Client: The target is a MarR family winged helix-turn-helix transcriptional regulator from Desulfogranum marinum, possibly a single domain of it.

Target sequence: MRYDPFNSYTFFLVVAAKRVRERLHHKFLQAGYDISPEKYGMLVLLSRQEGMSQQSIADKFEISKVAAFKLITNLEKRGFVIRKPDQKDGRSKLVYLTEQGQDIYEKLIVLAQDNLNECGQGIDHEELKILKTTLRKIIDNSQK

Starting nanobody, numbered sequentially: EVQLVESGGGLVQAGGSLRLSCVASGITLSNKRLAWYRQPPGNERDWVATIGLQIILYADSVKGRFTVSRDNAKNTLYLQMNSLEPEDTATYYCWDRKHRIWGQGTLVTVSS

Predicted structure:
């Protein structure tokens, strides 16, 4: 059978990602948090590994350094992160999560877990494990 | 000043269990955000678990096998590690977010 773009796994990846992201953002807004899923993801990363350079953050999220800078700047203006000079390399700055940033992250992750469970309703645990493994393979193949 | 001291590491057979301790001095651990990390030989330091103010989170690789807890009376953070696998071999560190300090680490070696 010939390739059908609207029945390809790549089409379904794009649609699923868009809808899950939009649902998550709406859930944050409904709870009174004006924070995009991308900024939430940055708070998650920093909650686990702070003291990261802007380049390391950009690499981890697979976005441009300019895009990472804009997200970090917005979070800094809101008091959720701070930038401090790297003592090992005084020309670079490292990004740290503030107490305010940790506070909002802990509220947002509860909403994100709810969204995850709701989007995954009717899908058993083993199917989700296979899905994650398959997605990791696709990600690896796409970066060759 | 503020210090974190990990202990309880050692050599254990695959499938076995260990309980790691992190004793704090110079700070009180109650109502603090704490974490466990590990550094496998020749690799980067990896996040294992977070003890937040109202939530406990685990890395997928350890979920269901590791449990964190704290004993405020002893000013101690614990990591109970069950069903250990060779891939769990690492130096384990506790970390205090507020003071951004690391302990010295305790080595866990899991033999097959």
């Amino acid at each position: 059978m010939r390739y059908d773009p609207f029945n390809s796994y790549t089409f379904f990846l794009v649609v699923a990602a868009k809808r899950v992201r939009e649902r998550l953002h709406h859930k944050f807004l409904q709870a009174g948090y004006d924070i995009s899923p991308e900024k939430y993801g940055m708070l998650v990363l920093l909650s686990r590994q702070e003291g990261m350079s802007q380049q390391s953050i950009a690499d981890k999220f697979e976005i441009s350094k300019v895009a990472a800078f804009k997200l970090i700047t917005n979070l800094e203006k809101r008091g959720f992160v701070i930038r401090k000079p790297d003592q090992k390399d005084g020309r670079s700055k490292l990004v740290y999560l503030t107490e305010q940033g940790q506070d909002i992250y802990e509220k947002l992750i509860v909403l994100a877990q709810d969204n995850l469970n709701e989007c995954g309703q009717g899908i058993d645990h083993e199917e989700l494990k296979i899905l994650k493994t398959t997605l990791r393979k696709i990600i690896d193949n796409s970066q060759k | 000043e503020v210090q974190l001291v990990e202990s309880g590491g050692g050599l254990v057979q695959a499938g076995g269990s260990l309980r790691l301790s992190c004793v704090a001095s110079g700070i009180t651990l109650s109502n603090k955000r704490l974490a466990w990390y590990r550094q496998p030989p020749g690799n980067e330091r990896d996040w294992v678990a977070t003890i937040g103010l109202q939530i406990i989170l685990y890395a997928d690789s350890v979920k269901g096998r590791f449990t964190v807890s704290r004993d405020n009376a002893k000013n101690t953070l614990y990591l109970q590690m069950n069903s250990l696998e060779p891939e769990d071999t690492a130096t384990y560190y506790c970390w205090d977010r507020k003071h951004r300090i690391w302990g010295q680490g305790t080595l866990v070696t899991v033999s097959s």

Consultant: Every structure and binding outcome here is a computed prediction, not a measurement.

Client: Does the binder mutant L53→F/K98→S match, exceed or fall short of the starting design?

Consultant: It is predicted to match it. In CDR2, L53 only grazes target E106, whereas F53 and neighboring Q54 make backbone hydrogen bonds to it, without apparent benefit. CDR3 position 98 skims target E99 either way. The starting design remains the current lead.

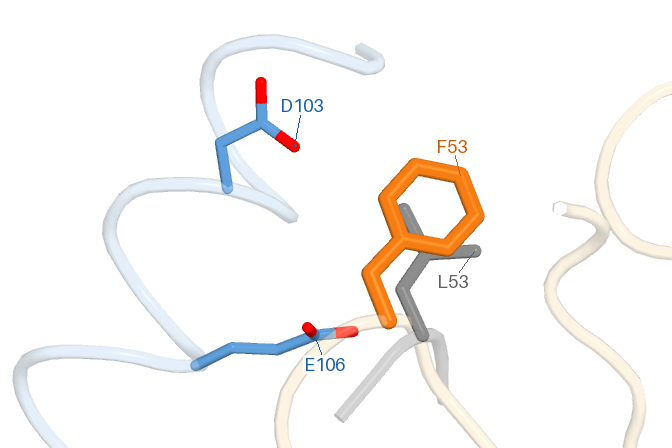
L53→F near target D103 and E106, with old side chains gray, new ones orange and target residues blue. These views use one predicted model apiece and draw its polar contacts as dashes; the text counts only contacts that most of the models share.

Client: Is W95→L/R100→G likely to strengthen binding?

Consultant: No, the prediction is neutral, so neither swap stays. Glycine gives up CDR3 R100's salt bridge to target E50, packing on Y96 and hydrogen bond to L97's backbone. Binder L95 and W102 now pack against target E50, perhaps compensating.

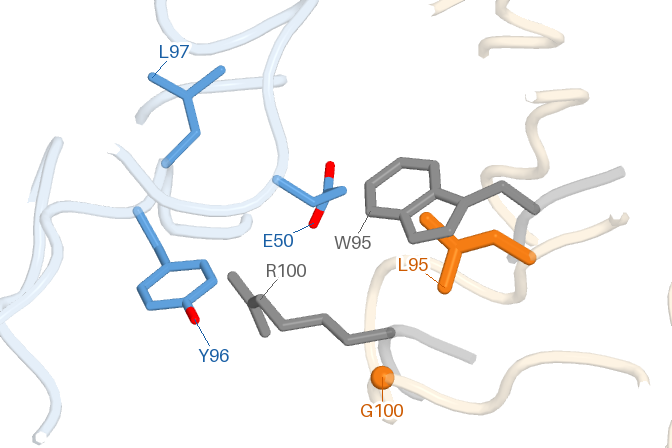
W95→L/R100→G with target E50, Y96 and L97.

Client: Is L57→Y/W95→H predicted to bind more strongly?

Consultant: Yes, it appears stronger and becomes the current lead. CDR2 Y57 rests on target helix residues Y105 and I109, as leucine did. H95 hydrogen-bonds to target E50, which tryptophan only brushed, and binder I55 gains packing on target V110, though binder R100 loses its salt bridge. Either swap could be responsible.

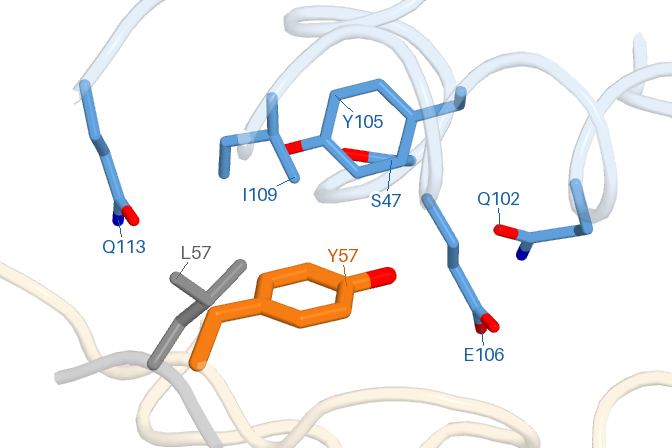
L57→Y beside target Y105 and I109.

Client: Is the interaction likely to be reinforced by L53→Y/I55→G?

Consultant: No, it is likely badly undermined, with no reliable pose predicted. In the current lead, L53 makes a backbone hydrogen bond to target E106, and I55 packs on target V110. Glycine removes that hydrophobic side chain and may loosen CDR2, but tyrosine could share the blame.

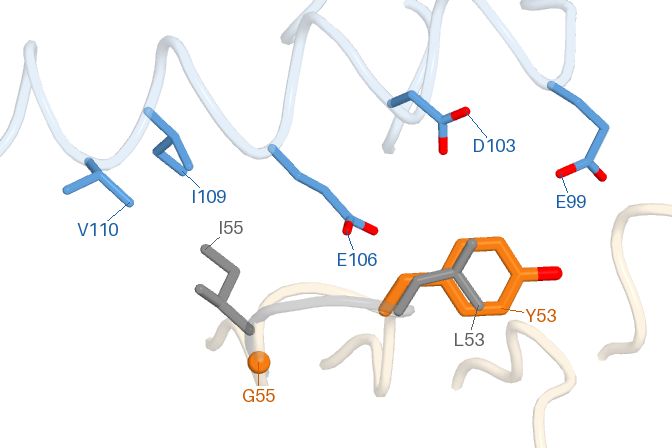
L53→Y/I55→G near target E106 and V110.

Client: Does R33→Y/I55→P leave the target more firmly bound?

Consultant: No, far less firmly in the prediction, which finds no convincing complex. CDR1 R33 forms salt bridges with an acidic patch on the target helix: E99, D103 and E106. Tyrosine cannot supply that charge, and proline may distort CDR2.

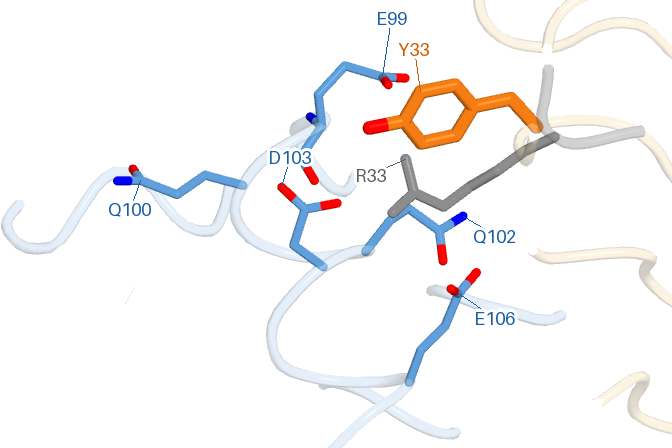
R33→Y overlaid on the earlier pose, with target E99, D103 and E106.

Client: Would L53→F/I55→K/K98→R hurt the binder's grip?

Consultant: Yes, the predicted loss is severe, and the binder has no dependable placement. F53 was tolerated earlier, and arginine preserves K98's charge beside target E99. That casts suspicion on K55, which puts a charge where isoleucine met the target's nonpolar V110.

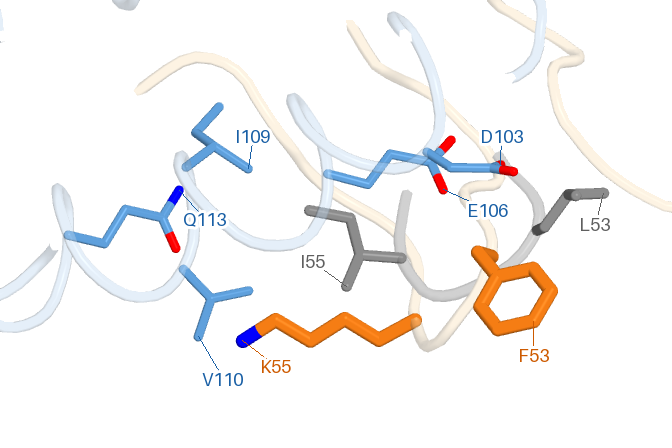
L53→F/I55→K near target E106 and V110.

Client: How does R33→S/L53→F/Y57→K compare with the current lead?

Consultant: It falls far short, with no trustworthy pose predicted. Serine cannot replace R33's salt bridges, and lysine seems poorly suited to the hydrophobic surface of target Y105 and I109. Either is a likelier cause than F53.

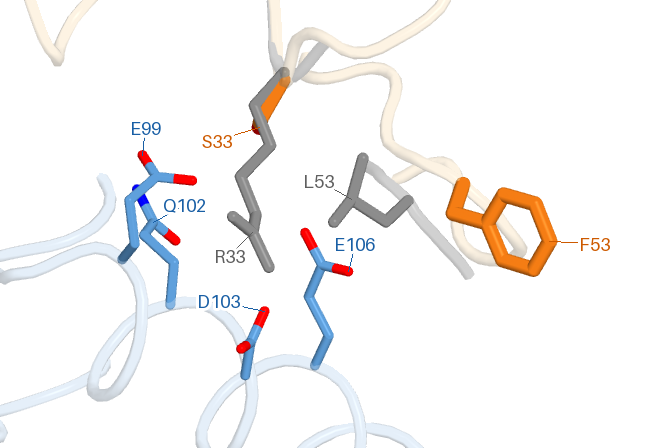
R33→S/L53→F overlaid on the earlier pose, with target E99, D103 and E106.

Client: Is L29→S/L53→K/Y57→I likely to strengthen binding?

Consultant: Yes, the predictions favor it, and it becomes the current lead. K53 keeps the backbone hydrogen bond to target E106 and adds a salt bridge to D103, plausibly suiting this acidic patch. I57 still covers target Y105 and I109, so a ring seems unnecessary there. CDR1 position 29 makes no steady contact before or after, and binder R100 regains its salt bridge to target E50. No swap can take sole credit.

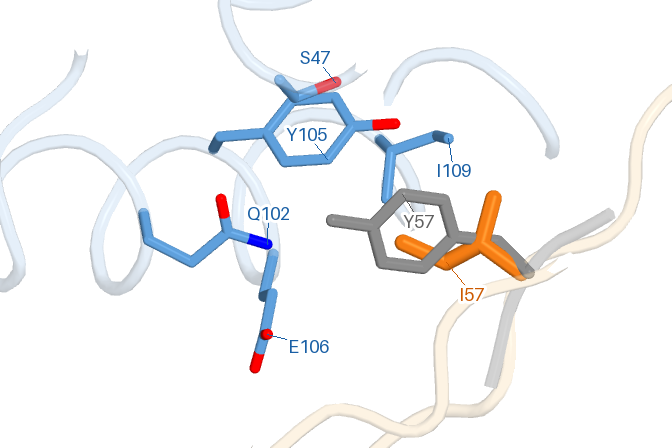
Y57→I against target Y105 and I109.

Client: Is I55→L/R97→N predicted to bind more strongly?

Consultant: No, it appears weaker. CDR3 R97 hydrogen-bonds to the backbone of target L46, S47 and Q49, while the shorter asparagine hardly reaches Q49 and E50. L55 retains isoleucine's packing on target E106 but loses V110. Both losses may matter.

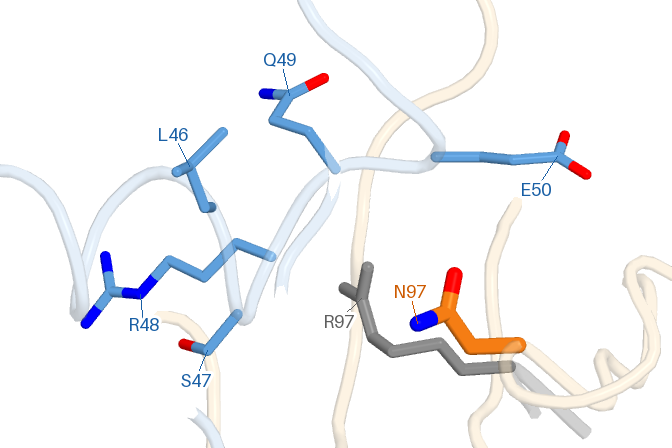
R97→N near target L46, S47, Q49 and E50.

Client: Is the interaction likely to be reinforced by G52→Y/Q54→N?

Consultant: No, it is likely much weakened, and no clear pose emerges. Both CDR2 residues only graze target E106 in the current lead, so lost contacts explain little. A ring may not fit where glycine sat, or the loop may need glycine's flexibility.

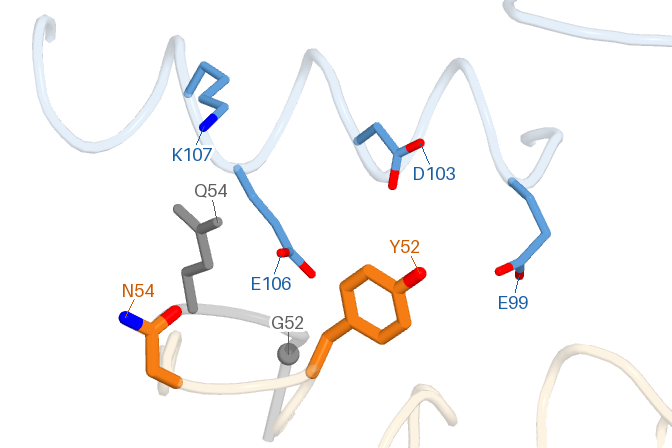
G52→Y/Q54→N overlaid on the earlier pose, near target D103 and E106.

Client: Does R33→E/R97→Y leave the target more firmly bound?

Consultant: No, the predicted hold is far weaker, without a credible binding mode. Glutamate would face the target's acidic patch with a like charge, and tyrosine probably cannot reproduce R97's hydrogen bonds to the target backbone.

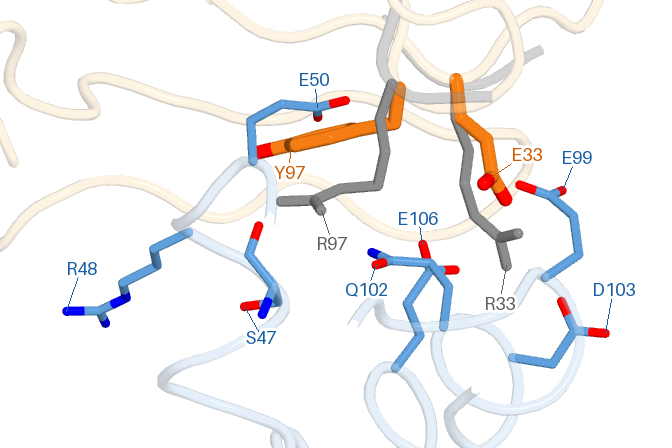
R33→E/R97→Y overlaid on the earlier pose, with target S47, E99, D103 and E106.

Client: Would G52→A/I55→M hurt the grip?

Consultant: Yes, sharply, as the prediction cannot place the binder with any certainty. Even a methyl group may crowd position 52, or flexible methionine may fit target E106 and V110 less well than branched isoleucine. The contacts do not settle which.

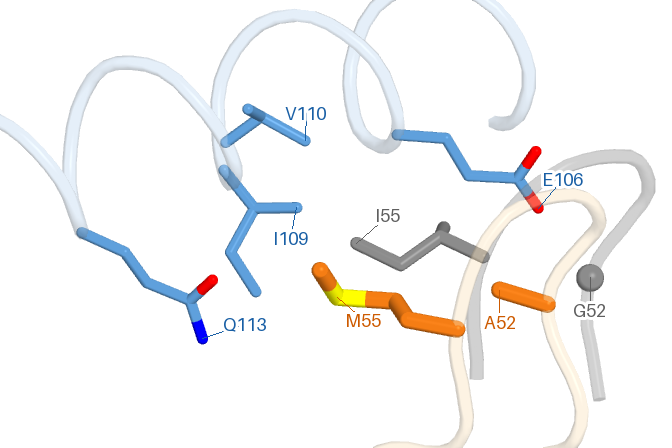
G52→A/I55→M near target E106 and V110.

Client: Does L34→S/H95→W match, exceed or fall short of the current lead?

Consultant: It is predicted to exceed it, and takes its place. Position 34 has no steady target contact either way, and the restored W95 gives up histidine's hydrogen bond to target E50. Meanwhile, binder R97 leaves target L46 and S47 for backbone hydrogen bonds to target L97 and T98 and a salt bridge to E99. The gain may come from this indirect rearrangement.

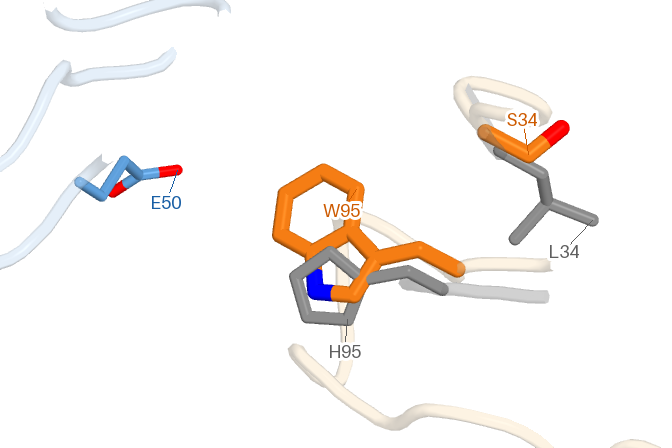
L34→S/H95→W with target E50.

Client: Is R33→E/R97→P likely to strengthen binding?

Consultant: No, it probably weakens it greatly, leaving no well-defined pose. E33 again reverses the charge facing the acidic patch. Proline cannot offer R97's salt bridges to target E50 and E99 or its hydrogen bonds, and may bend CDR3.

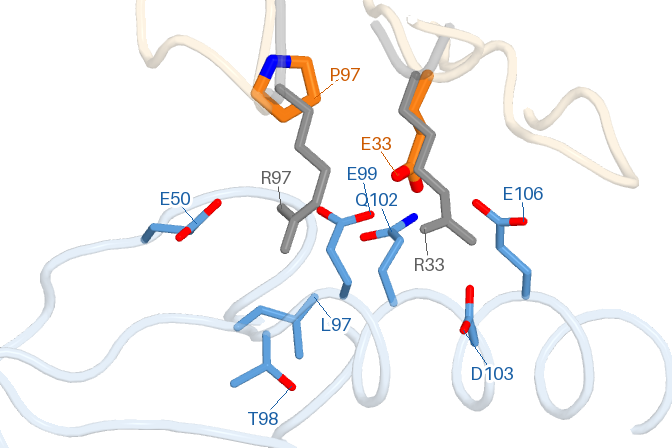
R33→E/R97→P overlaid on the earlier pose, with target E50, E99, D103 and E106.

Client: Is Q54→Y/R100→Y predicted to bind more strongly?

Consultant: Yes, it appears stronger, making it the current lead. Where Q54 only brushed target E106, Y54 lies against D103, E106 and K107, with a backbone hydrogen bond to E106. Y100 trades arginine's bonds to target E50 and L97 for packing on strand residues I82, K84 and Y96. Broader packing may outweigh those losses, along with the salt bridges lost from binder R33 to target E106 and binder K53 to target D103.

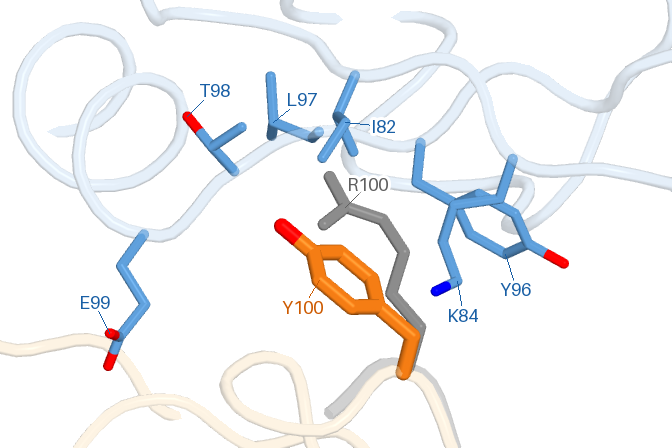
R100→Y beside target I82, K84 and Y96, with the old binder overlaid on the new pose.

Client: Is the interaction likely to be reinforced by G52→R/I55→L?

Consultant: No, it is likely heavily undermined, with no stable placement predicted. G52 sits by target Q102 and E106, and I55 packs and makes a backbone hydrogen bond at E106. An earlier L55 mutant kept a pose, so arginine's bulk is the stronger suspect, despite the acidic surroundings.

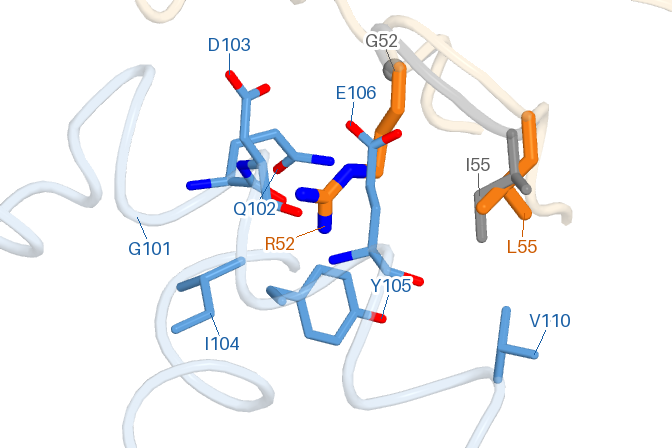
G52→R/I55→L overlaid on the earlier pose, near target Q102 and E106.

Client: Does I55→K/R97→H leave the target more firmly bound?

Consultant: No, much less firmly by prediction, and the pose is unresolved. Histidine is shorter and mostly uncharged, so it probably cannot keep R97's salt bridge to target E50 and hydrogen bonds to target L97 and Q102. K55 also replaces a branched, nonpolar side chain against the helix.

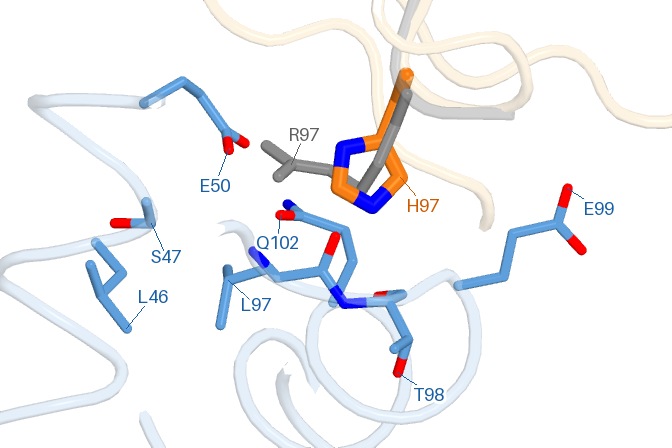
R97→H among target E50, L97 and Q102.

Client: Which design is best overall?

Consultant: The current lead, which differs from the start by L29→S/L34→S/L53→K/Q54→Y/L57→I/R100→Y. It is predicted to bind far better, with a confidently modelled interface.

Final sequence: EVQLVESGGGLVQAGGSLRLSCVASGITSSNKRSAWYRQPPGNERDWVATIGKYIIIYADSVKGRFTVSRDNAKNTLYLQMNSLEPEDTATYYCWDRKHYIWGQGTLVTVSS

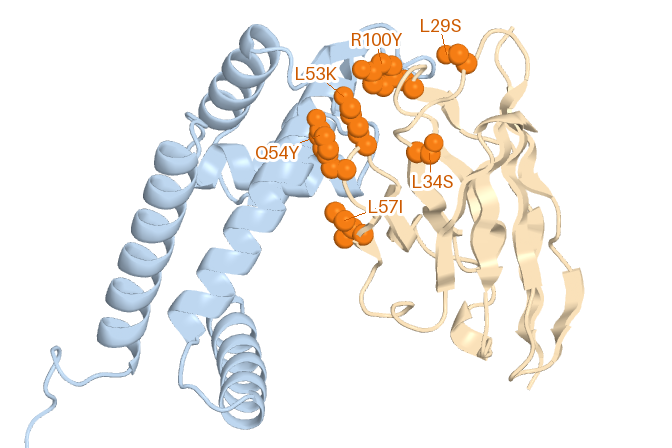
The final complex, with the target pale blue, the binder pale orange and side chains changed from the start as orange spheres.

Client: What does this target want from a binder?

Consultant: The predictions favor long, positive side chains facing its acidic residues: binder R33 at target E99 and D103, and binder R97 at target E50 and the nearby backbone. Along the target helix, they favor a CDR2 with small G52, K53 and aromatic Y54 packing around D103 to K107, branched I55 at E106, and a hydrophobic residue at 57 over Y105 and I109. An aromatic Y100 suits the target's strands, while binder Y37, W47, W95 and W102 pack around target R48 and E50.

They disfavor replacing binder R33, G52, I55 or R97, especially with an acid at 33 or bulk at 52, and putting lysine at 57. Since every swap came with others, these preferences remain inferences.